Biochemist: The target is an Erwinia effector of the Hcp family, associated with type VI secretion.

Its sequence is: MSEVNHLFMQVDGIKGSCSDKDYKEWIVIENFSIQSMNESNIESASGQMKGSNPYFSPISISKGIDATSTSFFTSVPKGTNIKKIVFVHTEVINEKRSESMRITIENCVICSHNIDVGNTGRTGSESLVFAYGTIKYETNMAKSDGKIGKQGPVGWDRVANTSL

The starting minibinder is: DDEAEREAAIERLMEEFRRLTGGSLEEKEPVIERVARFYLRLTKNEEVVLRQVRIFAEYFLRQQ

Predicted complex (target, then binder):
Amino acid sequence: MSEVNHLFMQVDGIKGSCSDKDYKEWIVIENFSIQSMNESNIESASGQMKGSNPYFSPISISKGIDATSTSFFTSVPKGTNIKKIVFVHTEVINEKRSESMRITIENCVICSHNIDVGNTGRTGSESLVFAYGTIKYETNMAKSDGKIGKQGPVGWDRVANTSL
Amino acid sequence: DDEAEREAAIERLMEEFRRLTGGSLEEKEPVIERVARFYLRLTKNEEVVLRQVRIFAEYFLRQQ
Repeated sequence: MSEVNHLFMQVDGIKGSCSDKDYKEWIVIENFSIQSMNESNIESASGQMKGSNPYFSPISISKGIDATSTSFFTSVPKGTNIKKIVFVHTEVINEKRSESMRITIENCVICSHNIDVGNTGRTGSESLVFAYGTIKYETNMAKSDGKIGKQGPVGWDRVANTSL
Repeated sequence: DDEAEREAAIERLMEEFRRLTGGSLEEKEPVIERVARFYLRLTKNEEVVLRQVRIFAEYFLRQQ
């Protein structure tokens, strides 16, 4: 029996092969990462800390080679602008599937594509790094009373340098 | 002239990337140039683009 997938990506203009009823034609991915932090600056010889700037790293993912791999392979050299990419992680909560994480980025480009294939009988893997203009983050998680609630969306516009 | 100004901006941005990395990430320069060109399409504010170049420089340095 095949395992149920939990991590999905939808890329405008690139049709995936996911057969999951809720994520038909999305792309199954293996890992997703982003870091957010607050950067502090030290001004002058006085050593006093100044107000911080929000920091959102590039997004990176890994996936198995699949039907979308050739589309990604050509997208990097073309510098193709992608209007929207959505990343979703799902969980089963109270016997119902919910989106524990949903991240949406807009005005995107793939800045790096790496392909790794070994001399084995296993499908190779690939990784992608995305640049983006805006990001939004939302969850559906248990609240303090044990009921499932939506948190967010919250977001950032890297071009305007402001919250959404 | 707009093309000349854009290429000059790219050169300034790439010089800053080299300064930030101490030249240790020469193989990433094509990627950084792509990032810079991408953000220059979204804004004419070179300071905004420079901030993104710095973010990517830090990102790649952390992966060493």

Where does the binder sit?

Structural biologist: Its second and third helices cover a largely nonpolar patch of target strands, including Cys111, Val129, Ala131 and Tyr132, and neighboring loops carrying Pro58, Arg158 and Val159. Mutations are always in the binder, and the residues they touch are the target's. All structures and outcomes here are computed predictions, untested by experiment.

Biochemist: Binder Pro30 has no steady contact, while Arg62 hydrogen-bonds to target Gln35. With Pro30Arg and Arg62Ser, is binding increased, decreased or unchanged?

Structural biologist: About unchanged in the prediction, so the starting design stays. Neither new residue keeps a contact, suggesting that the Gln35 bond adds little here.

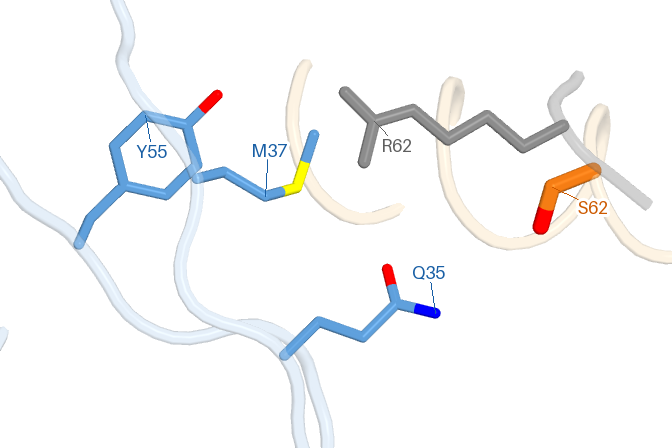
Arg62Ser, old side chain gray and new orange, with target Gln35, Met37 and Tyr55 in blue. Here and below, any dashes link polar atoms that lie close in one sampled model; the text goes by what most predictions agree on, which may be fewer bonds.

Biochemist: In helix 3, Arg54 has no steady partner and Tyr59 rests on target Pro58 and Val129. Might Arg54Ala with Tyr59Trp make a weaker binder?

Structural biologist: A stronger one is predicted, in fact, and both carry forward. Trp59 adds Met37 and Ser60 to those contacts, while Ala54 grazes Ile42. Binder Leu20, Ile55 and Glu58 gain packing, though Arg62 loses its bond. The larger ring probably buries more surface, but either mutation could contribute.

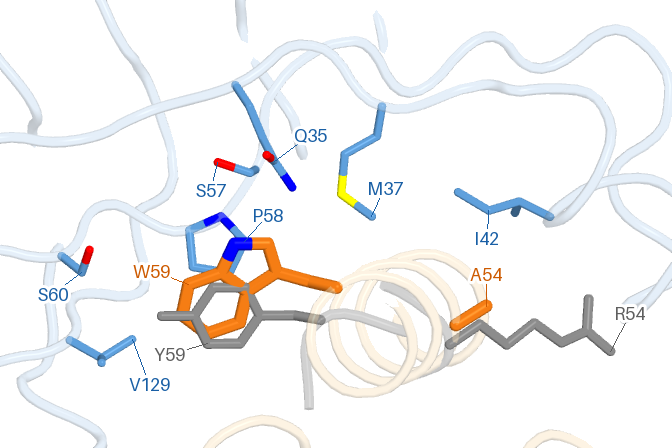
Tyr59Trp and Arg54Ala, with target Met37, Ile42, Pro58, Ser60 and Val129.

Biochemist: Binder Leu20 touches Ala45; Arg34 lies against Val76 and Cys111, bonding to the latter's backbone. Are Leu20Phe and Arg34Gln worth it?

Structural biologist: Probably not; binding is predicted to fall below the best design so far. Gln34 bonds to the Val76 backbone, but neither new residue keeps the old packing, and binder Glu58 and Trp59 leave Met37. That lost packing may be the cost.

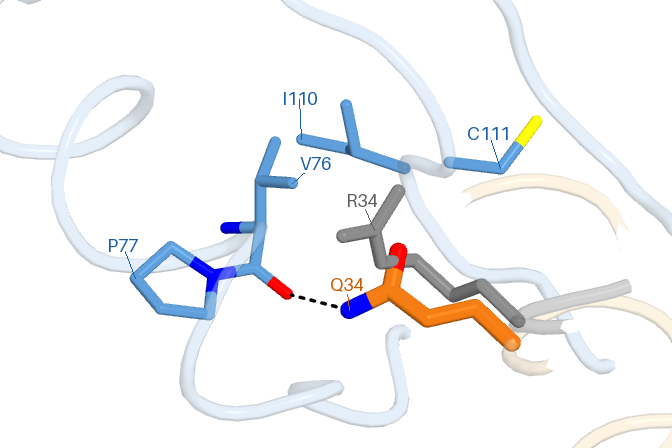
Arg34Gln, with target Val76, Ile110 and Cys111.

Biochemist: In helix 3, Glu47 meets target Gln48 and Ala54 grazes Ile42. Tell me what Glu47Phe and Ala54Asp do to affinity.

Structural biologist: They lower predicted affinity. Neither holds a contact, and binder Leu20, Ile55 and Glu58 lose their recently gained packing. A carboxylate may be unwelcome near nonpolar Ile42, though its effect isn't isolated.

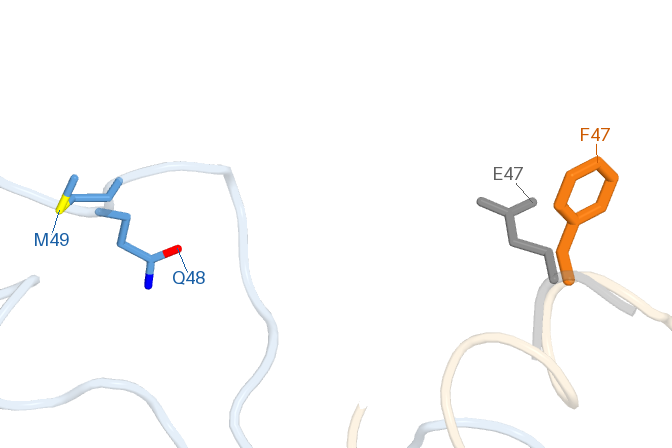
Glu47Phe, with target Gln48 and Met49.

Biochemist: Tyr39, in binder helix 2, lies on Ala131 and Tyr132 and bonds to the Tyr132 backbone. Phe56, in helix 3, covers Pro58, Cys111 and Ala131. Is binding preserved with Tyr39Arg and Phe56Leu?

Structural biologist: No, predicted binding is greatly reduced. The variant cannot be placed reliably, so its contacts are unknown. Removing both rings probably dismantles the nonpolar center of the interface.

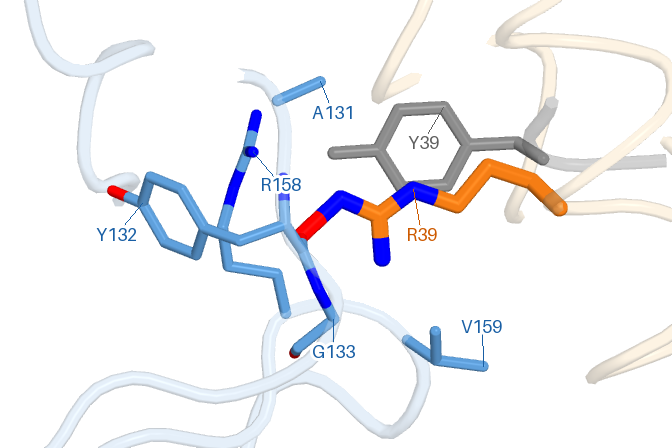
Tyr39Arg, with target Ala131, Tyr132 and Arg158.

Biochemist: Binder Leu42 sits against Asn107 and Val159; Arg62 skims target residues Gln35 through Asn38. Evaluate Leu42Thr with Arg62Asn: better, worse or equivalent?

Structural biologist: A far worse binder, by prediction, with no trustworthy placement. Short, branched threonine may reach Val159 poorly and suit the helix less, but there are no contacts to confirm that.

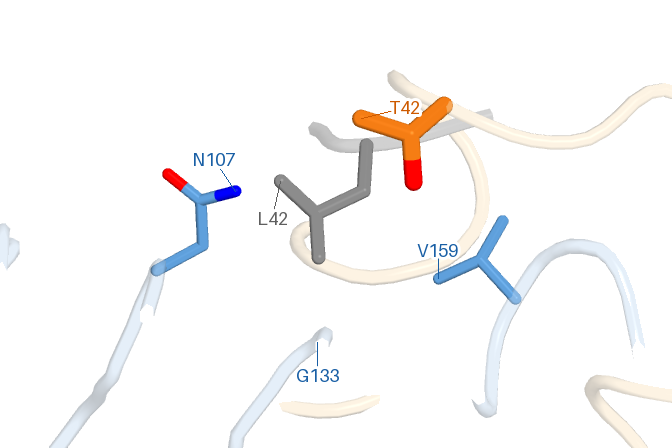
Leu42Thr, with target Asn107, Gly133 and Val159.

Biochemist: Binder Ile55 contacts Met37 and Ile42, and Arg62 still skims that same stretch. How would you classify the effect of Ile55Leu with Arg62Lys?

Structural biologist: Sharply decreased binding is predicted. Leu55 shifts to target Tyr55, with packing and a backbone hydrogen bond, while Lys62 only brushes Met37. Both mutations conserve chemistry, so side-chain shape probably matters.

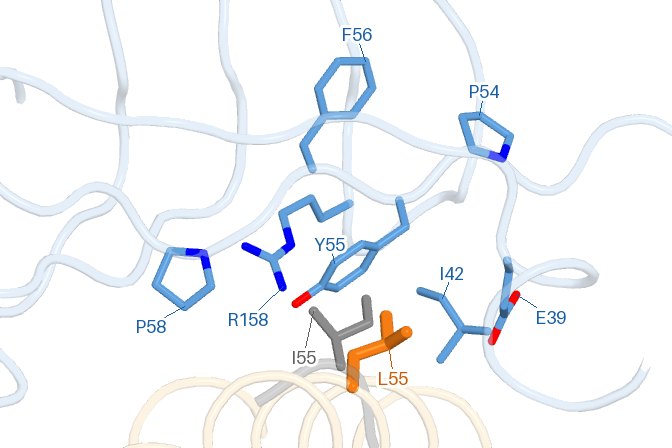
Ile55Leu, with target Ile42, Tyr55 and Pro58.

Biochemist: I wonder whether Arg34Tyr with Ile55Ala weakens binding. The arginine touches target Val76 and Cys111, the isoleucine Met37 and Ile42.

Structural biologist: Yes, it is predicted to be much weaker. Tyr34 bonds to the Val76 and Ile110 backbones and touches Gly79, Val109 and Cys111. But Ala55 meets only target Tyr55, and binder Leu20 and Val31 lose packing. The new contacts apparently cannot repay those losses.

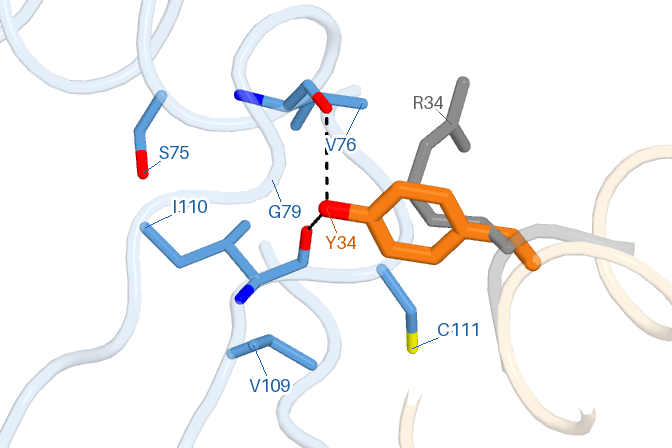
Arg34Tyr, with target Val76, Gly79, Val109, Ile110 and Cys111.

Biochemist: Binder Arg34 still lies on Val76 and Cys111, and Arg51, in helix 3, hydrogen-bonds to Asn161. Are Arg34Ile and Arg51Leu worthwhile?

Structural biologist: Probably, yes. A gain in binding is predicted, and both join the best design so far. Ile34 rests on Cys111, and Leu51 on target Met49 and Tyr55. Binder Glu58 gains Ile42, while Trp59 loses Met37. Nonpolar side chains seem to suit these greasy neighbors, though the credit can't be divided.

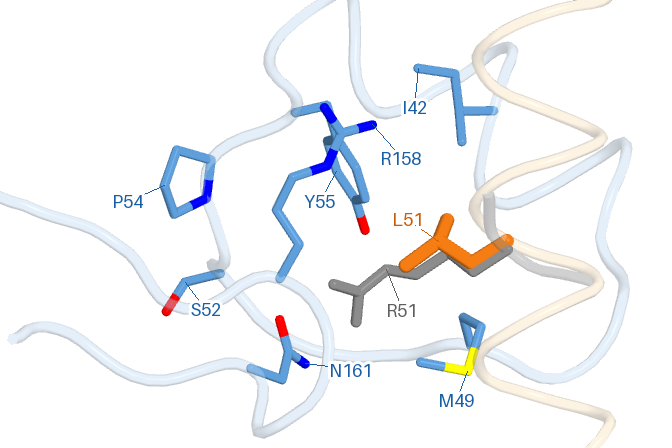
Arg51Leu, with target Met49, Tyr55 and Asn161.

Biochemist: Binder Tyr39 holds Ala131 and Tyr132, and Trp59 spans Ser57, Pro58, Ser60 and Val129. Does binding survive Tyr39Ile with Trp59Leu?

Structural biologist: It is predicted to drop steeply, and no dependable arrangement emerges. Smaller aliphatic groups probably cannot replace the broad rings, and isoleucine has no hydroxyl for hydrogen bonding.

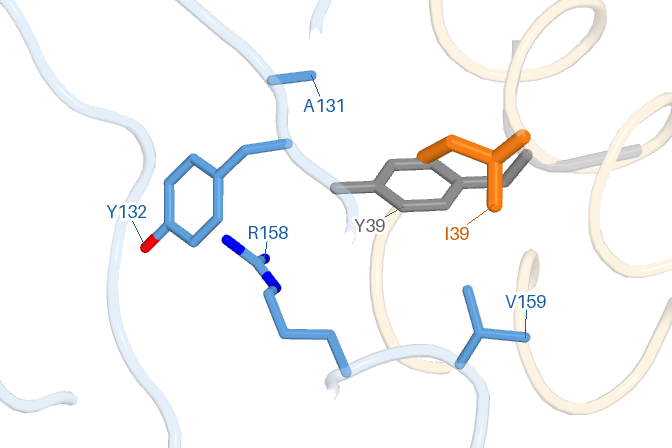
Tyr39Ile, laid onto the earlier design's pose, with target Ala131, Tyr132 and Arg158.

Biochemist: Binder Leu51 touches Met49 and Tyr55, and Phe56 covers Pro58, Cys111 and Ala131. Is Leu51Arg with Phe56His better, worse or equivalent?

Structural biologist: Worse, as modelled. Arg51 bonds to Asn161 and the Pro54 backbone, but His56 keeps only Pro58, and binder Leu20 and Ile55 lose packing. New hydrogen bonds seem a poor exchange for nonpolar contact here.

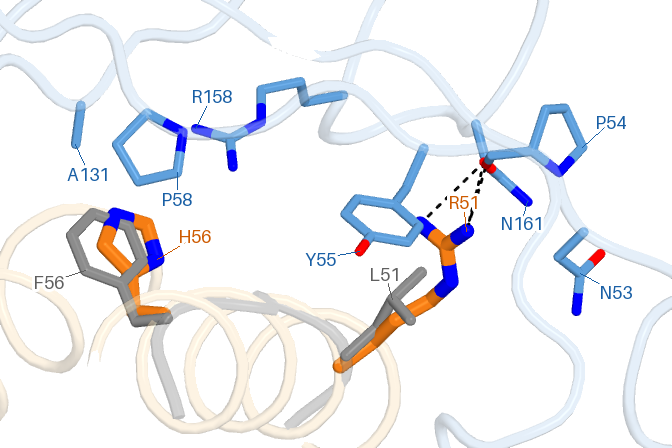
Phe56His and Leu51Arg, with target Pro54, Pro58, Ala131 and Asn161.

Biochemist: Binder Gln52 leans on and hydrogen-bonds to Arg158. Classify Gln52Glu together with Leu51Arg, which again replaces the leucine against Met49 and Tyr55.

Structural biologist: Predicted binding is decreased. Glu52 forms a salt bridge with Arg158, while Arg51 bonds to that residue's backbone and touches Asn161. Binder Leu42, Phe56 and Trp59 gain contacts, but Leu20, Ile34 and Tyr39 lose some. The charge pair apparently doesn't offset the disturbed packing.

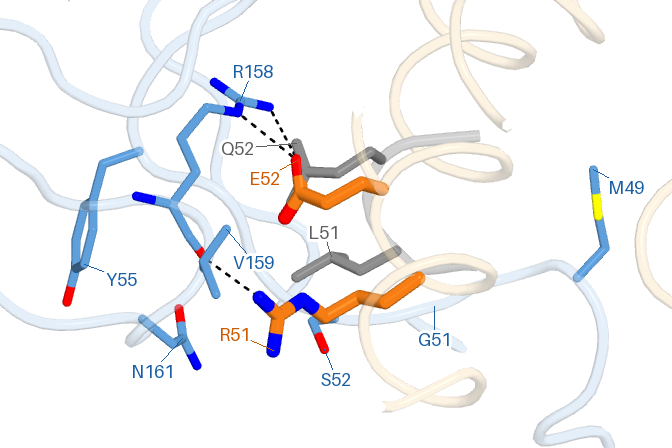
Leu51Arg and Gln52Glu, with target Met49, Tyr55, Arg158 and Asn161.

Biochemist: Val31, in binder helix 2, touches Cys111, which Phe56 covers along with Pro58 and Ala131. Could Val31Met with Phe56His make a weaker binder?

Structural biologist: Yes, far weaker in the prediction. Met31 reaches Cys111 and Ser112, but His56 again retains only Pro58, and binder Leu51 loses Met49. Both histidine variants suggest that a smaller, polar ring fits this patch poorly.

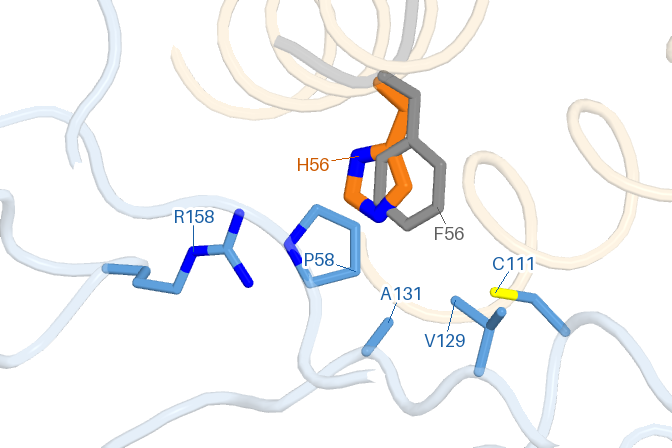
Phe56His, with target Pro58, Cys111 and Ala131.

Biochemist: I'm thinking about Tyr39Phe with Leu51Arg. The tyrosine touches target Ala131 and bonds to the Tyr132 backbone; the leucine meets Met49 and Tyr55. Worth it?

Structural biologist: Probably not; binding is expected to fall a long way. Phe39 moves to Val159, Arg51 makes only glancing contacts, and binder Ile34 and Phe56 lose packing. The hydroxyl may hold the ring in place, although Leu51Arg could share the blame.

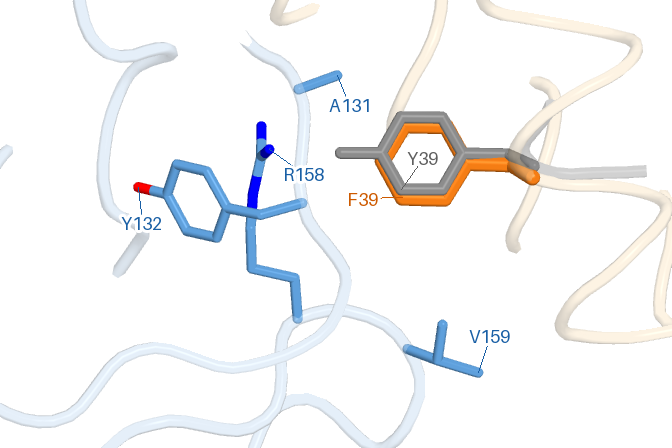
Tyr39Phe, with target Ala131, Tyr132 and Val159.

Biochemist: Binder Gln52 bonds to Arg158, and Glu58 lies against Ile42. What do Gln52Glu and Glu58Ala do to affinity?

Structural biologist: They lower it greatly, by prediction. The binder's position becomes uncertain, so contacts can't explain why. Still, neither variant with Glu52 benefits overall from offering target Arg158 an opposite charge.

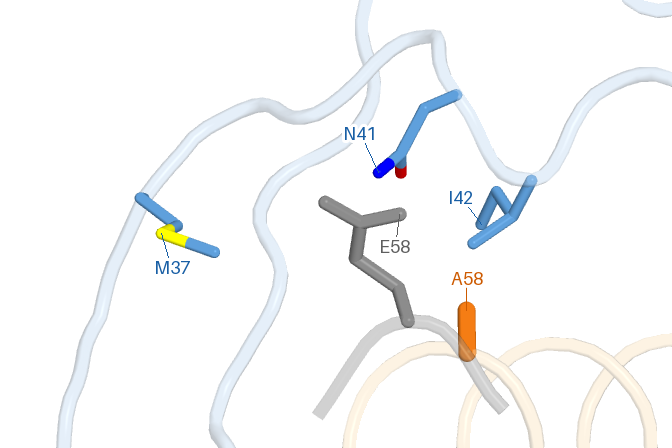
Glu58Ala, with target Met37, Asn41 and Ile42.

Biochemist: Binder Leu42 now touches Val159, and Arg62 touches Met37. Is binding preserved with Leu42Gln and Arg62Glu?

Structural biologist: Yes, essentially preserved in the model, though neither mutation is kept. Gln42 still reaches Val159, Glu62 bonds to Gln35, and binder Tyr39 and Trp59 gain contacts. Glutamine may supply the reach that threonine lacks.

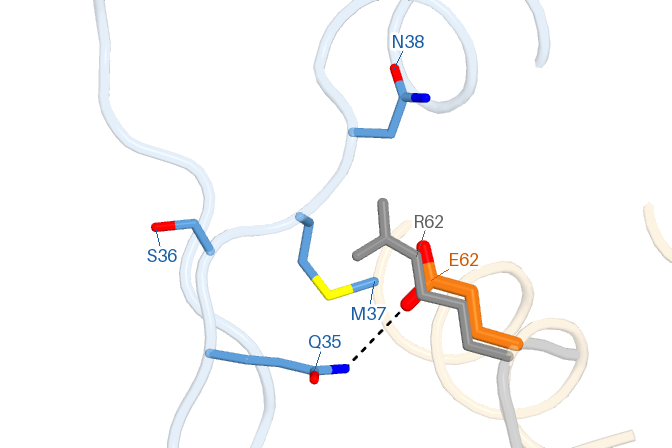
Arg62Glu, with target Gln35 and Met37.

Biochemist: Leu20, in binder helix 1, rests on Ala45, and Ala54 grazes Ile42 and Ala45. How do you rate Leu20Phe with Ala54Ser?

Structural biologist: As a worse predicted binder. Phe20 merely brushes Asn41 and Ile42, Ser54 grazes Ile42, and binder Glu58 leaves it. Both Phe20 variants lose the Ala45 packing, so the ring may fit poorly against this target helix.

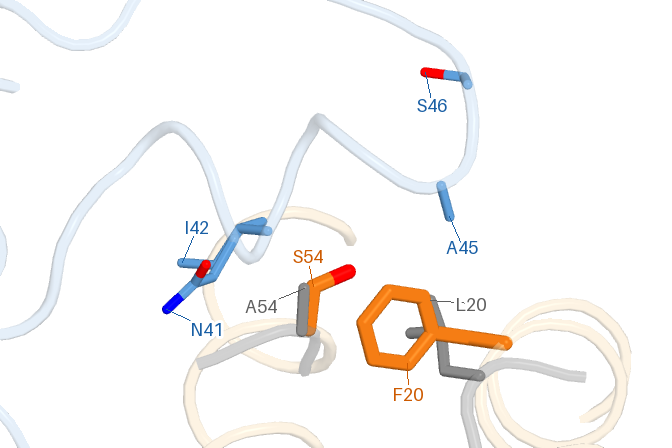
Ala54Ser and Leu20Phe, with target Asn41, Ile42 and Ala45.

Biochemist: Glu29, in binder helix 2, has no lasting contact, and Arg62 touches Met37. Do Glu29Asp and Arg62Ser leave binding increased, decreased or unchanged?

Structural biologist: Greatly decreased, the prediction says. Neither new residue holds a contact; binder Val31 and Ile34 lose Cys111, and Tyr39 loses Ala131. Local contacts don't explain so large a fall. Since Arg62Ser is tolerated alongside Pro30Arg in the starting design, the changed background may matter, or aspartate may unsettle helix 2.

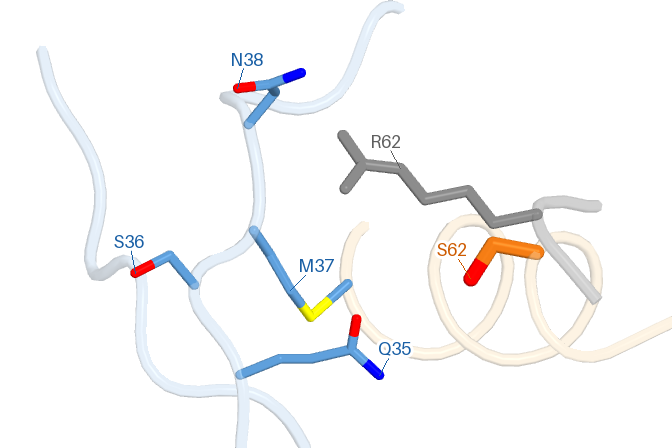
Arg62Ser, with target Gln35, Ser36, Met37 and Asn38.

Biochemist: Which design comes out best overall?

Structural biologist: The one carrying Arg34Ile, Arg51Leu, Arg54Ala and Tyr59Trp. It is predicted to bind far better than the start, with a confidently modelled interface.

Its sequence is: DDEAEREAAIERLMEEFRRLTGGSLEEKEPVIEIVARFYLRLTKNEEVVLLQVAIFAEWFLRQQ

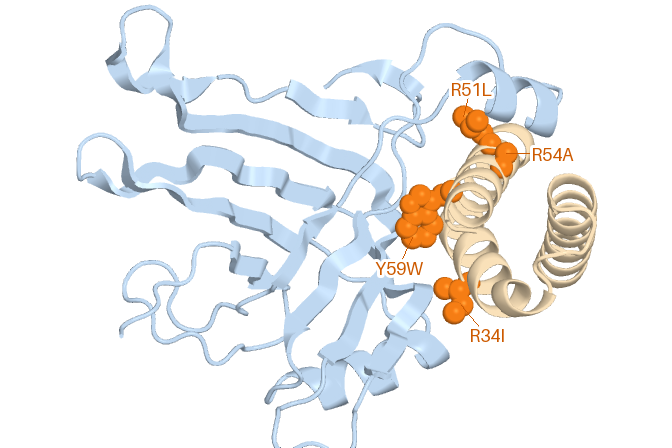
The final complex, with the target pale blue, the binder pale orange and side chains that differ from the start as orange spheres.

Biochemist: So what does this target want from a binder?

Structural biologist: The predictions favor an aromatic center: binder Phe38 and Tyr39 over target Ala131 and Tyr132, with Tyr39's bond to the backbone intact, Phe56 over Pro58 and Cys111, and Trp59 over Pro58 and Val129. Around it they favor aliphatic binder residues: Val31, Ile34 and Val35 on Cys111, Leu51 on Met49 and Tyr55, Ile55 on Ile42, and Leu20 on Ala45. They also favor a small alanine at binder position 54 and neutral Gln52 facing target Arg158. Binder positions 42 and 62 accept glutamine and glutamate together, but not every polar substitution is tolerated.

They disfavor shrinking the central rings or adding polarity at binder position 56, removing the Tyr39 hydroxyl, reshaping Ile55, enlarging Leu20, and trading nonpolar packing for extra hydrogen bonds or a salt bridge. Because the mutations come in pairs, and Val35 and Phe38 are never varied, each single-position preference remains an inference.